Changing a minibinder against a RimI-like acetylase

The target was a ribosomal protein S18 acetylase RimI-like enzyme from Ruminiclostridium: MLDINIEDDTLYIKSINKNSIGNIYSIYRNTYDFSFATGIFDLINYDQFSHQLSKFITRQEAFFLDICFKASGEAIGFVKGSIIQDEKIGWINSLAINKLYQRNGYGQKVMELLEKYLEQHFNITRNYLSVHKNNSAGIKFWSTCGYEECFNLSDICPDKSNQLIRFMYKDCSLI

The starting design was a 63-residue helical minibinder: DEYYDVYEEILIILRFLLDDDTYNEFKKSIEEAVENGDEDKLIFYVEEFYYFLSKNFQAFLFR

The two are predicted to dock like this:
Amino acid sequence: MLDINIEDDTLYIKSINKNSIGNIYSIYRNTYDFSFATGIFDLINYDQFSHQLSKFITRQEAFFLDICFKASGEAIGFVKGSIIQDEKIGWINSLAINKLYQRNGYGQKVMELLEKYLEQHFNITRNYLSVHKNNSAGIKFWSTCGYEECFNLSDICPDKSNQLIRFMYKDCSLI
Amino acid sequence: DEYYDVYEEILIILRFLLDDDTYNEFKKSIEEAVENGDEDKLIFYVEEFYYFLSKNFQAFLFR
């Protein structure tokens, strides 16, 4: 797993450690609020969560980041994904912000910081993600972040009944 | 042309979702269908891709 540390004047965003796990597990078991962000629609116990986490953290080009307020140290969410550095592409698996802090611009700020970091440190020029078609709030959020639906995936399939997932991408500017 | 661009994006996404052996097998099959202009095979692979996603949605978060 990649070792990433990002901060601005309000937040720090850093690779998870043993102190992060409790908060992340609480988000994963909160299926009412977070199923579209985690992809977990059924209750998950700690052993199931720990097993899935263990598989994810062994990936070399993966990242799993805790999002915290600098002033208090309070964890407010997480972001995770992976890169294929030789192709200059990234994948955003999941972004979750605690419901208490949603609609305050933190998700957008996190993505701006992460996208810039991936470009500067790993030369990532495009990021991809998936979002459930029924997650209209998520689709709006990613559009606000500058993500667009992939042209090619939605237009060529004659039977759209199995298209539960929307794929979106963003070309990252070289600033 | 448009079909090439579509299949290039599918292959990029599959690199994140599949193991190396499965990815390389799928990549080879798609590239052969593109080279041969086999439109029926190309449509079939897009349908299989969406069908695979609909059955494995949760797996995207951990693969």

The site lay along target strands carrying W91, Y128 and F167, bordered by helices and loops. None of these binders was made or tested, and every structure and outcome is a computed prediction. Each variant was built on, and compared with, the best design so far, called the parent sequence.

The first variant, S29R + L61G, changed the binder's second helix and its tail. The starting design had no reliable pose, so neither old residue had contacts to assign. With these changes in place, the binder was predicted to match the parent sequence. Its placement remained uncertain, and neither change was kept.

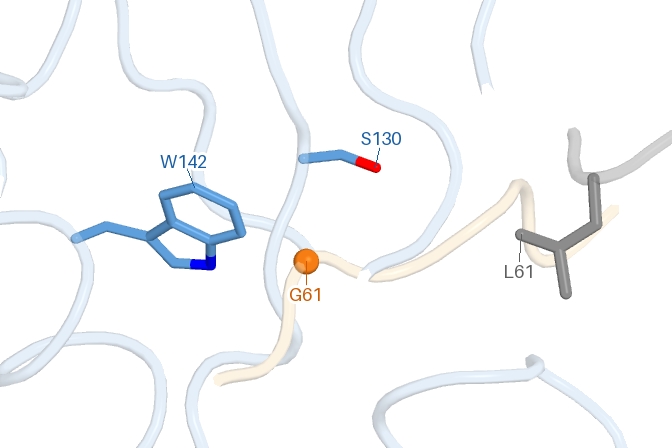
L61G near target S130 and W142, with the old binder overlaid on the new pose, the old side chain gray, the new one orange and target residues blue. Only one of the repeated predictions is pictured each time, with dashes for its possible hydrogen bonds; the text counts only contacts that most of the models share.

L53R + F60G replaced hydrophobic residues in the binder's third helix, again with no known partners. Adopting the pair would have left predicted binding about the same. Neither the added charge nor the added flexibility produced a settled pose, and the parent sequence stayed.

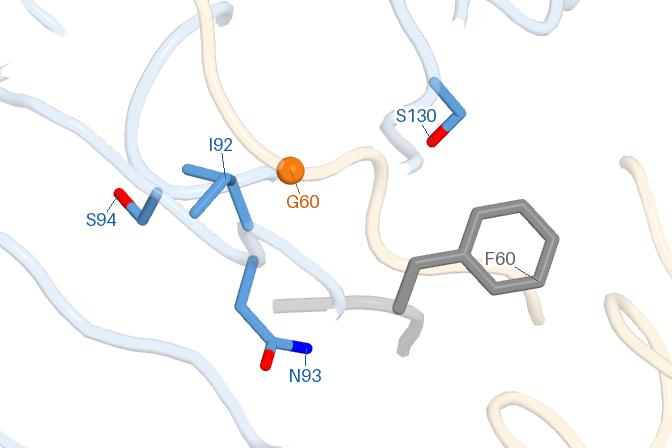
F60G near target I92, N93, S94 and S130, with the old binder overlaid on the new pose.

F60M + R63Q changed the end of that helix and the last residue, both still unplaced. This variant seemed, in the prediction, to bind about as strongly as the parent sequence. It too lacked a dependable pose and was set aside.

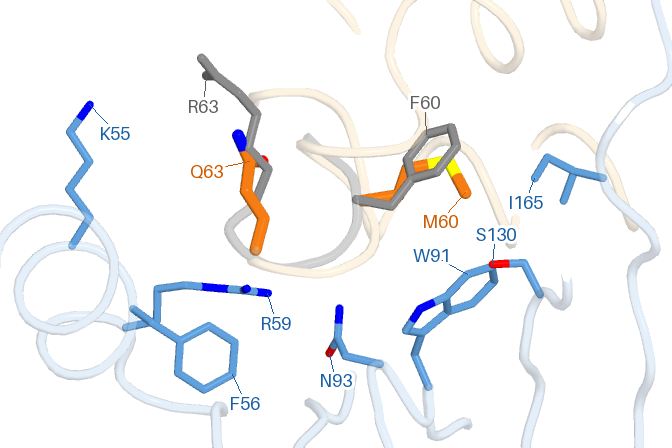
R63Q and F60M with target K55, R59, W91, N93 and S130.

E9H + L53M changed unplaced residues in the first and third helices. Predicted engagement of the target intensified, and this became the parent sequence. Binder H9 hydrogen-bonded to target Y128 and packed against Y128, C150, F151 and Y169, while binder M53 rested on target F167. Histidine probably suited this aromatic patch by offering both a ring and a polar group, though the two changes could not be separated.

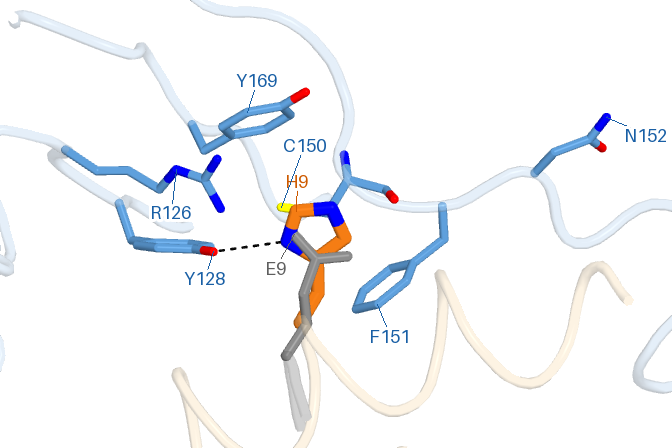
E9H with target Y128, C150, F151 and Y169.

Next came L17F + F62M + R63N. Binder L17, in the first helix, had no lasting contact. In the tail, F62 lay against target Y28, I40 and Q52, and the backbone of R63 bonded to target R59. Predicted affinity improved greatly, and all three changes were carried forward. Binder F17 packed on target W91. The tail moved, with M62 brushing target residues including F36, N93 and V131, and N63 bonding backbone to backbone with target A37. The new aromatic contact, the relocated tail or both may have helped.

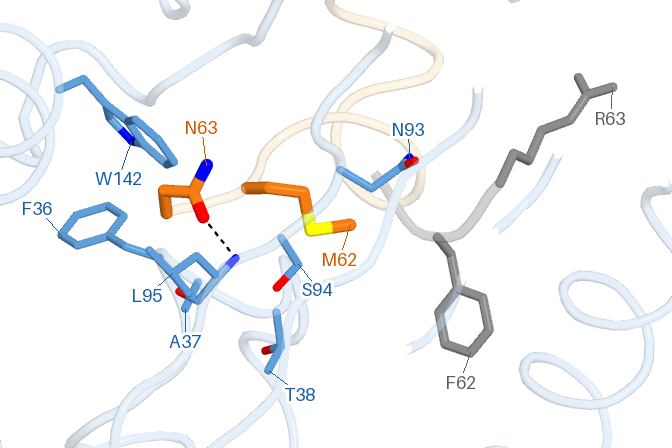
F62M and R63N with target F36, A37, N93 and W142, with the old binder overlaid on the new pose.

In A59E + L61G, the binder's old alanine had no consistent partner, and its leucine only grazed target T38, G39, N93 and S130. The affinity prediction was an improvement over the parent sequence, which this variant replaced. Binder E59 formed a salt bridge with target K55, and the backbone of G61 bonded to target S130. Binder Y50 and M53 also reached target F151 and W91, respectively, although F57 traded target H132 and I165 for G39. Glycine may have let the tail fit more closely. L61G had made no evident difference earlier, so any benefit presumably depended on the other changes.

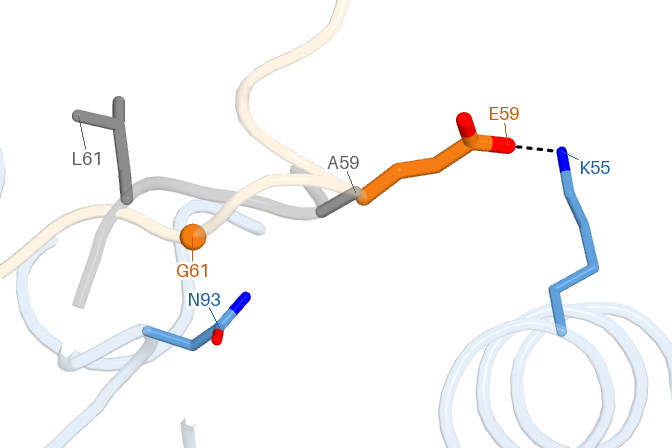
L61G and A59E with target K55 and N93, with the old binder overlaid on the new pose.

I12A + R15K changed the first helix, where binder I12 packed on target I89 and Y128, and R15 formed a salt bridge with target E87. With both in place, the binder was expected to equal the parent sequence, and they were not kept. Binder A12 retained only Y128, while K15 lay against target I84 and E87 without the bridge. The lost contacts apparently contributed little.

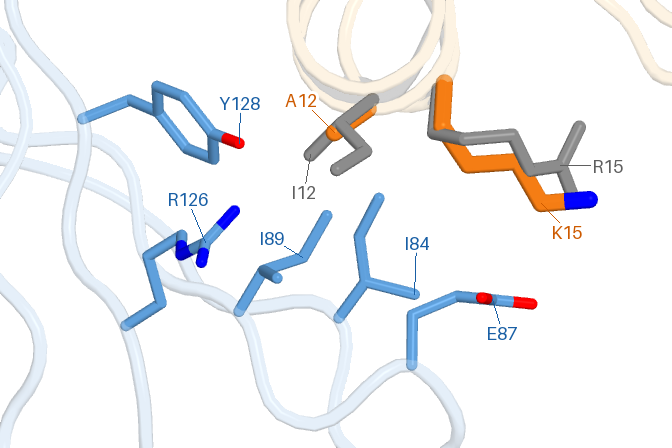
R15K and I12A with target I84, E87, I89 and Y128.

I12A + R15K + V46A also shortened binder V46, a third-helix residue resting on target I156 and C157. Had it gone ahead, it would have roughly tied the parent sequence in predicted binding, so the parent stayed. Binder A46 only skimmed target L153 and C157, and this time K15 bridged to target E87. Comparison with the previous variant suggested that the valine was dispensable.

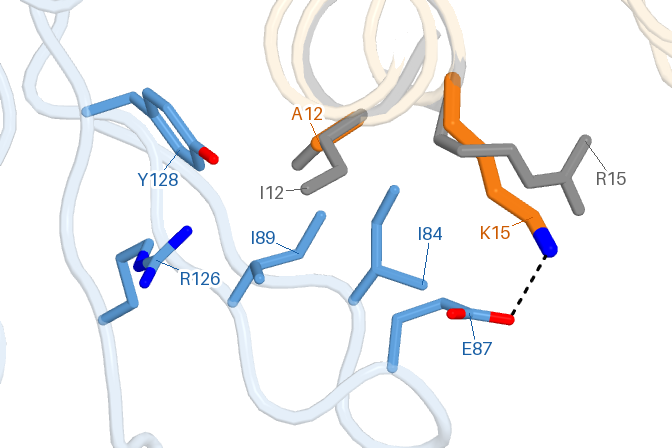
R15K and I12A with target I84, E87, I89 and Y128.

I43A + Y50M changed the third helix. Binder I43 lightly touched target I156 and C157, while Y50 spread across target F151, L153, Q163, I165 and F167. The modelled variant seemed to bind about as strongly as the parent sequence and was not adopted. Binder A43 just reached C157, and M50 kept only Q163 and F167. A flexible hydrophobic side chain apparently sufficed, despite covering less surface.

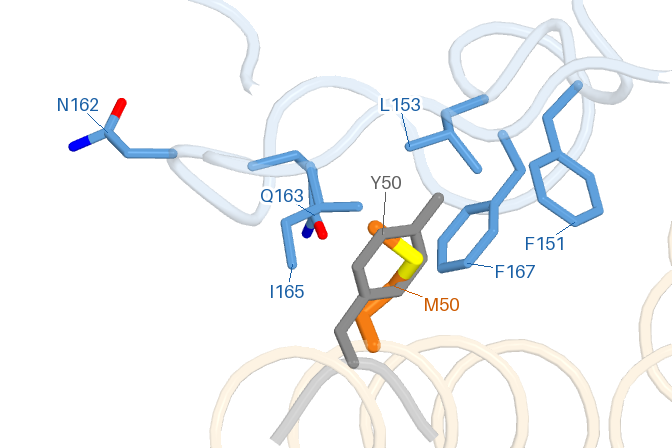
Y50M with target F151, L153, Q163, I165 and F167.

H9D + M62F + N63Q altered both ends of the interface. Binder H9 sat in its aromatic patch, and M62 now packed on target V131, H132 and I165 and bonded to the N93 backbone. The side chain of binder N63 bonded to the backbones of target I92, L95 and S130, while its own backbone bonded to F36, S130, H132 and N135. Predicted engagement waned sharply, and the variant was dropped. Binder D9 kept the Y128 bond but lost the packing, F62 lost the N93 bond, and Q63 kept only its F36 and N135 bonds, adding one to the N93 backbone. Losing the ring could have hurt, as could crowding a closely fitted tail with larger side chains.

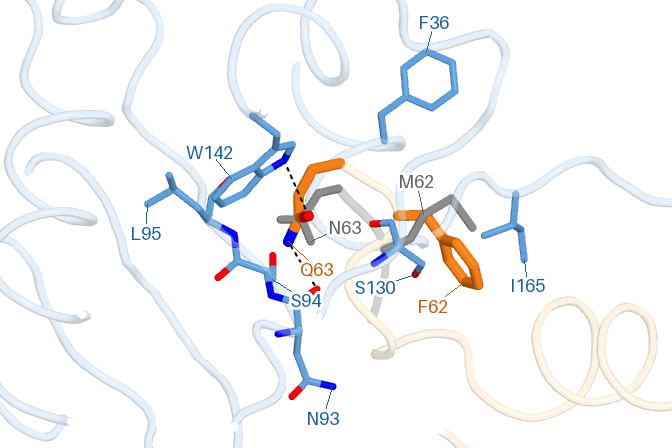
N63Q and M62F with target F36, N93, S130, W142 and I165.

I12A + Q58K trimmed the binder isoleucine on target I89 and Y128 and replaced a third-helix glutamine resting on target I40. Predicted affinity stayed about where it was, as did the parent sequence. Binder A12 again held only Y128, and K58 brushed target G39, I40 and Q52. Close packing at position 58 looked optional.

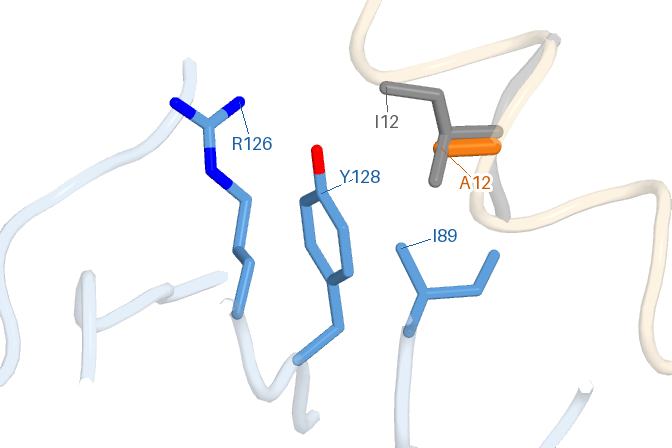
I12A with target I89, R126 and Y128.

In I13Y + Y51F, binder I13 of the first helix had nestled against target W91, Y128 and F167, while Y51 of the third had no regular partner. The affinity prediction was a steep decline from the parent sequence, which was retained. Binder Y13 kept those neighbours and bonded to the backbones of target L129 and M168, but V6 and H9 lost target F151. F51 still had no steady contact. Tyrosine may have been too bulky, shifting the helix at a cost its hydrogen bonds could not repay.

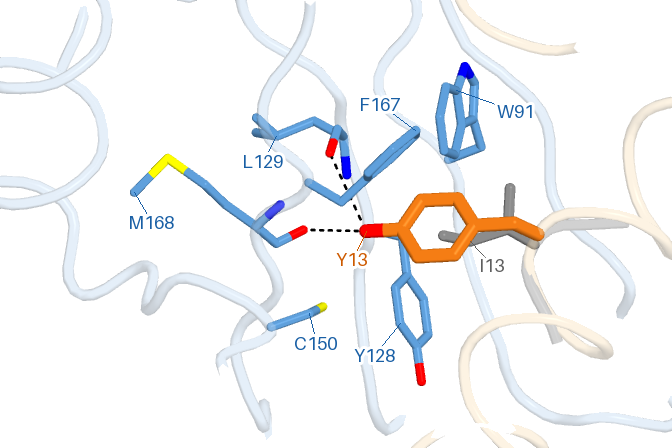
I13Y with target W91, Y128, L129, F167 and M168.

F49E + F60N + M62I changed the third helix and tail. Binder F49 packed on target F151 and F167, the backbone of F60 bonded to target W91 and N93, and M62 lay against target V131, H132 and I165. With these changes, the binder was predicted to fall far short of the parent sequence, and they were discarded. Binder E49 found no stable partner, N60 lost the W91 bond, and I62 lost I165. Putting a charge beside the target's phenylalanines was a plausible cause, but the other changes may have shared responsibility.

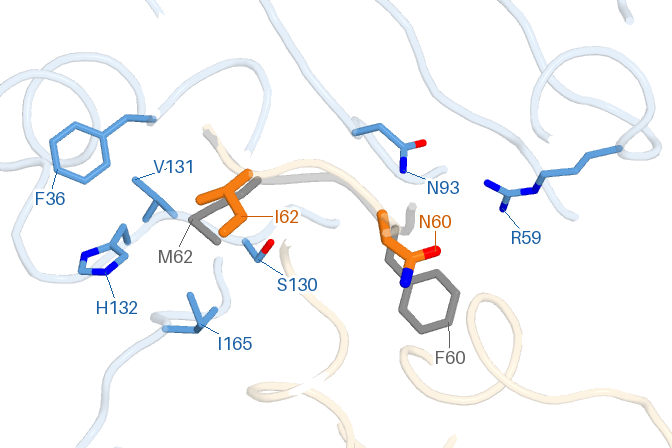
M62I and F60N with target N93, V131, H132 and I165.

I12A + V46A + Q58K together replaced the binder side chains resting on target I89 and Y128, on I156 and C157, and on I40. Taking them up would have left predicted binding much the same, and the parent sequence stayed. Binder A12 held Y128, while A46 and K58 made only glancing contacts. The salt bridge from binder E59 to target K55 also disappeared, suggesting that it was not essential.

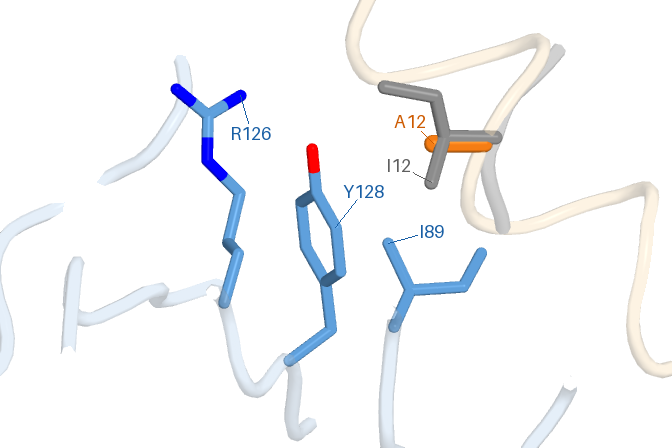
I12A with target I89, R126 and Y128.

I13Q + E47Y replaced the binder isoleucine among target W91, Y128 and F167, and a third-helix glutamate that grazed target C157. This variant appeared in the model to bind far less strongly than the parent sequence and was rejected. Binder Q13 kept the same neighbours, and Y47 packed on C157, so lost contacts did not explain the result. Burying a polar amide among aromatic rings may have been costly. That would fit the I13Y variant, although neither change was tried alone.

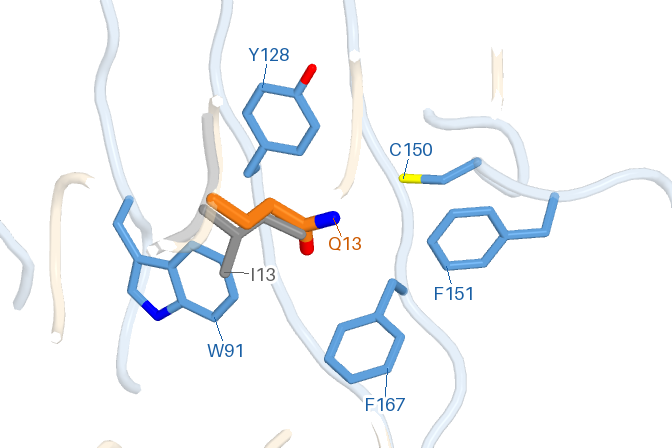
I13Q with target W91, Y128 and F167.

E47V + Q58H changed that same binder glutamate near target C157 and the glutamine on target I40. Predicted engagement persisted essentially unchanged, and neither change was kept. Binder V47 packed on target K160, while H58 merely brushed target G39. The charge at position 47 seemed unnecessary, which pointed further toward I13Q in the previous variant without clearing the bulkier E47Y.

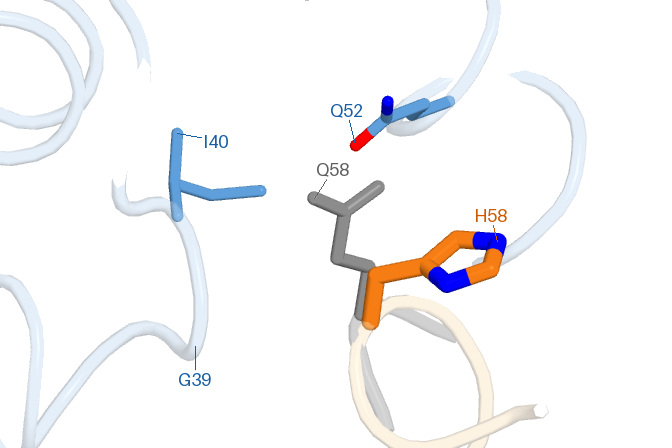
Q58H with target G39, I40 and Q52.

I12L + Y51F revisited the binder isoleucine on target I89 and Y128, and the tyrosine with no regular partner. Predicted affinity was left about as it was, and the parent sequence stood. Binder L12 kept both neighbours and added target E87, while F51 skimmed target N162. Since Y51F was tolerated here, I13Y became the likelier cause of the earlier decline.

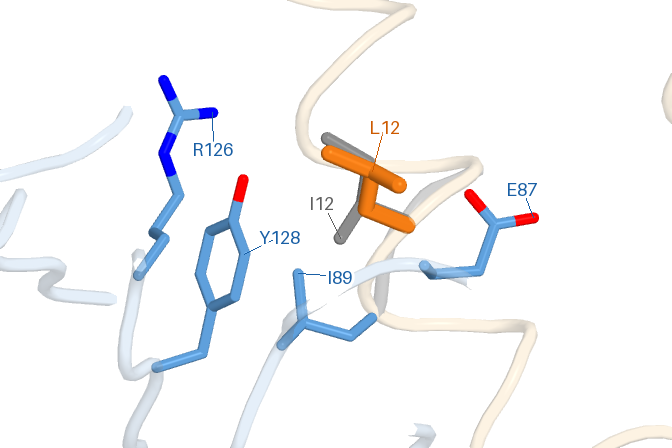
I12L with target E87, I89, R126 and Y128.

F17K + F57L removed binder rings from the first and third helices, F17 from target W91 and F57 from target G39 and F41. The affinity prediction was a decline from the parent sequence, and the pair was dropped. Binder K17 still lay against W91, while L57 moved to target I165. Lysine may have covered the tryptophan less well, or leaving the target's G39 loop may have mattered.

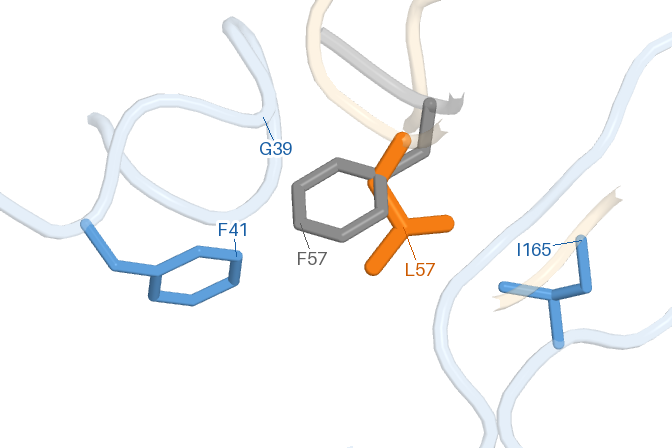
F57L with target G39, F41 and I165.

The best design carried E9H + L17F + L53M + A59E + L61G + F62M + R63N. It had a confidently modelled interface and was predicted to bind far better than the start: DEYYDVYEHILIILRFFLDDDTYNEFKKSIEEAVENGDEDKLIFYVEEFYYFMSKNFQEFGMN

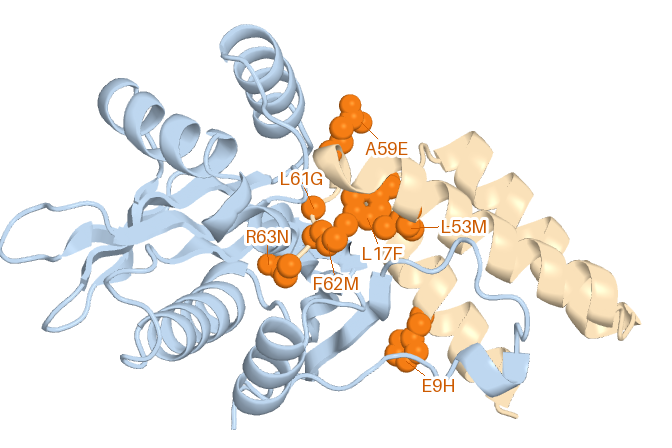
The final complex, with the target pale blue, the binder pale orange and side chains that differ from the start as orange spheres.

The predictions favored a binder that covered the target's aromatic surface at W91, Y128, F151 and F167. On the binder's first helix, that meant histidine at 9, a compact hydrophobic residue at 13 and phenylalanine at 17, alongside F16, which was never varied. On the third, it meant phenylalanine at 49 and 57 and methionine at 53. The favored tail, G61, M62 and N63, combined flexibility with a short terminal amide bonding to the target's backbone. Because changes came in groups, these individual preferences remained inferences.

Binder positions 12, 15, 43, 46, 47, 50, 51 and 58 each tolerated some substitution, and the salt bridges looked optional. The predictions argued against charges at binder positions 9, 17 and 49, polar or bulky residues at 13, and larger side chains at the tip of the tail.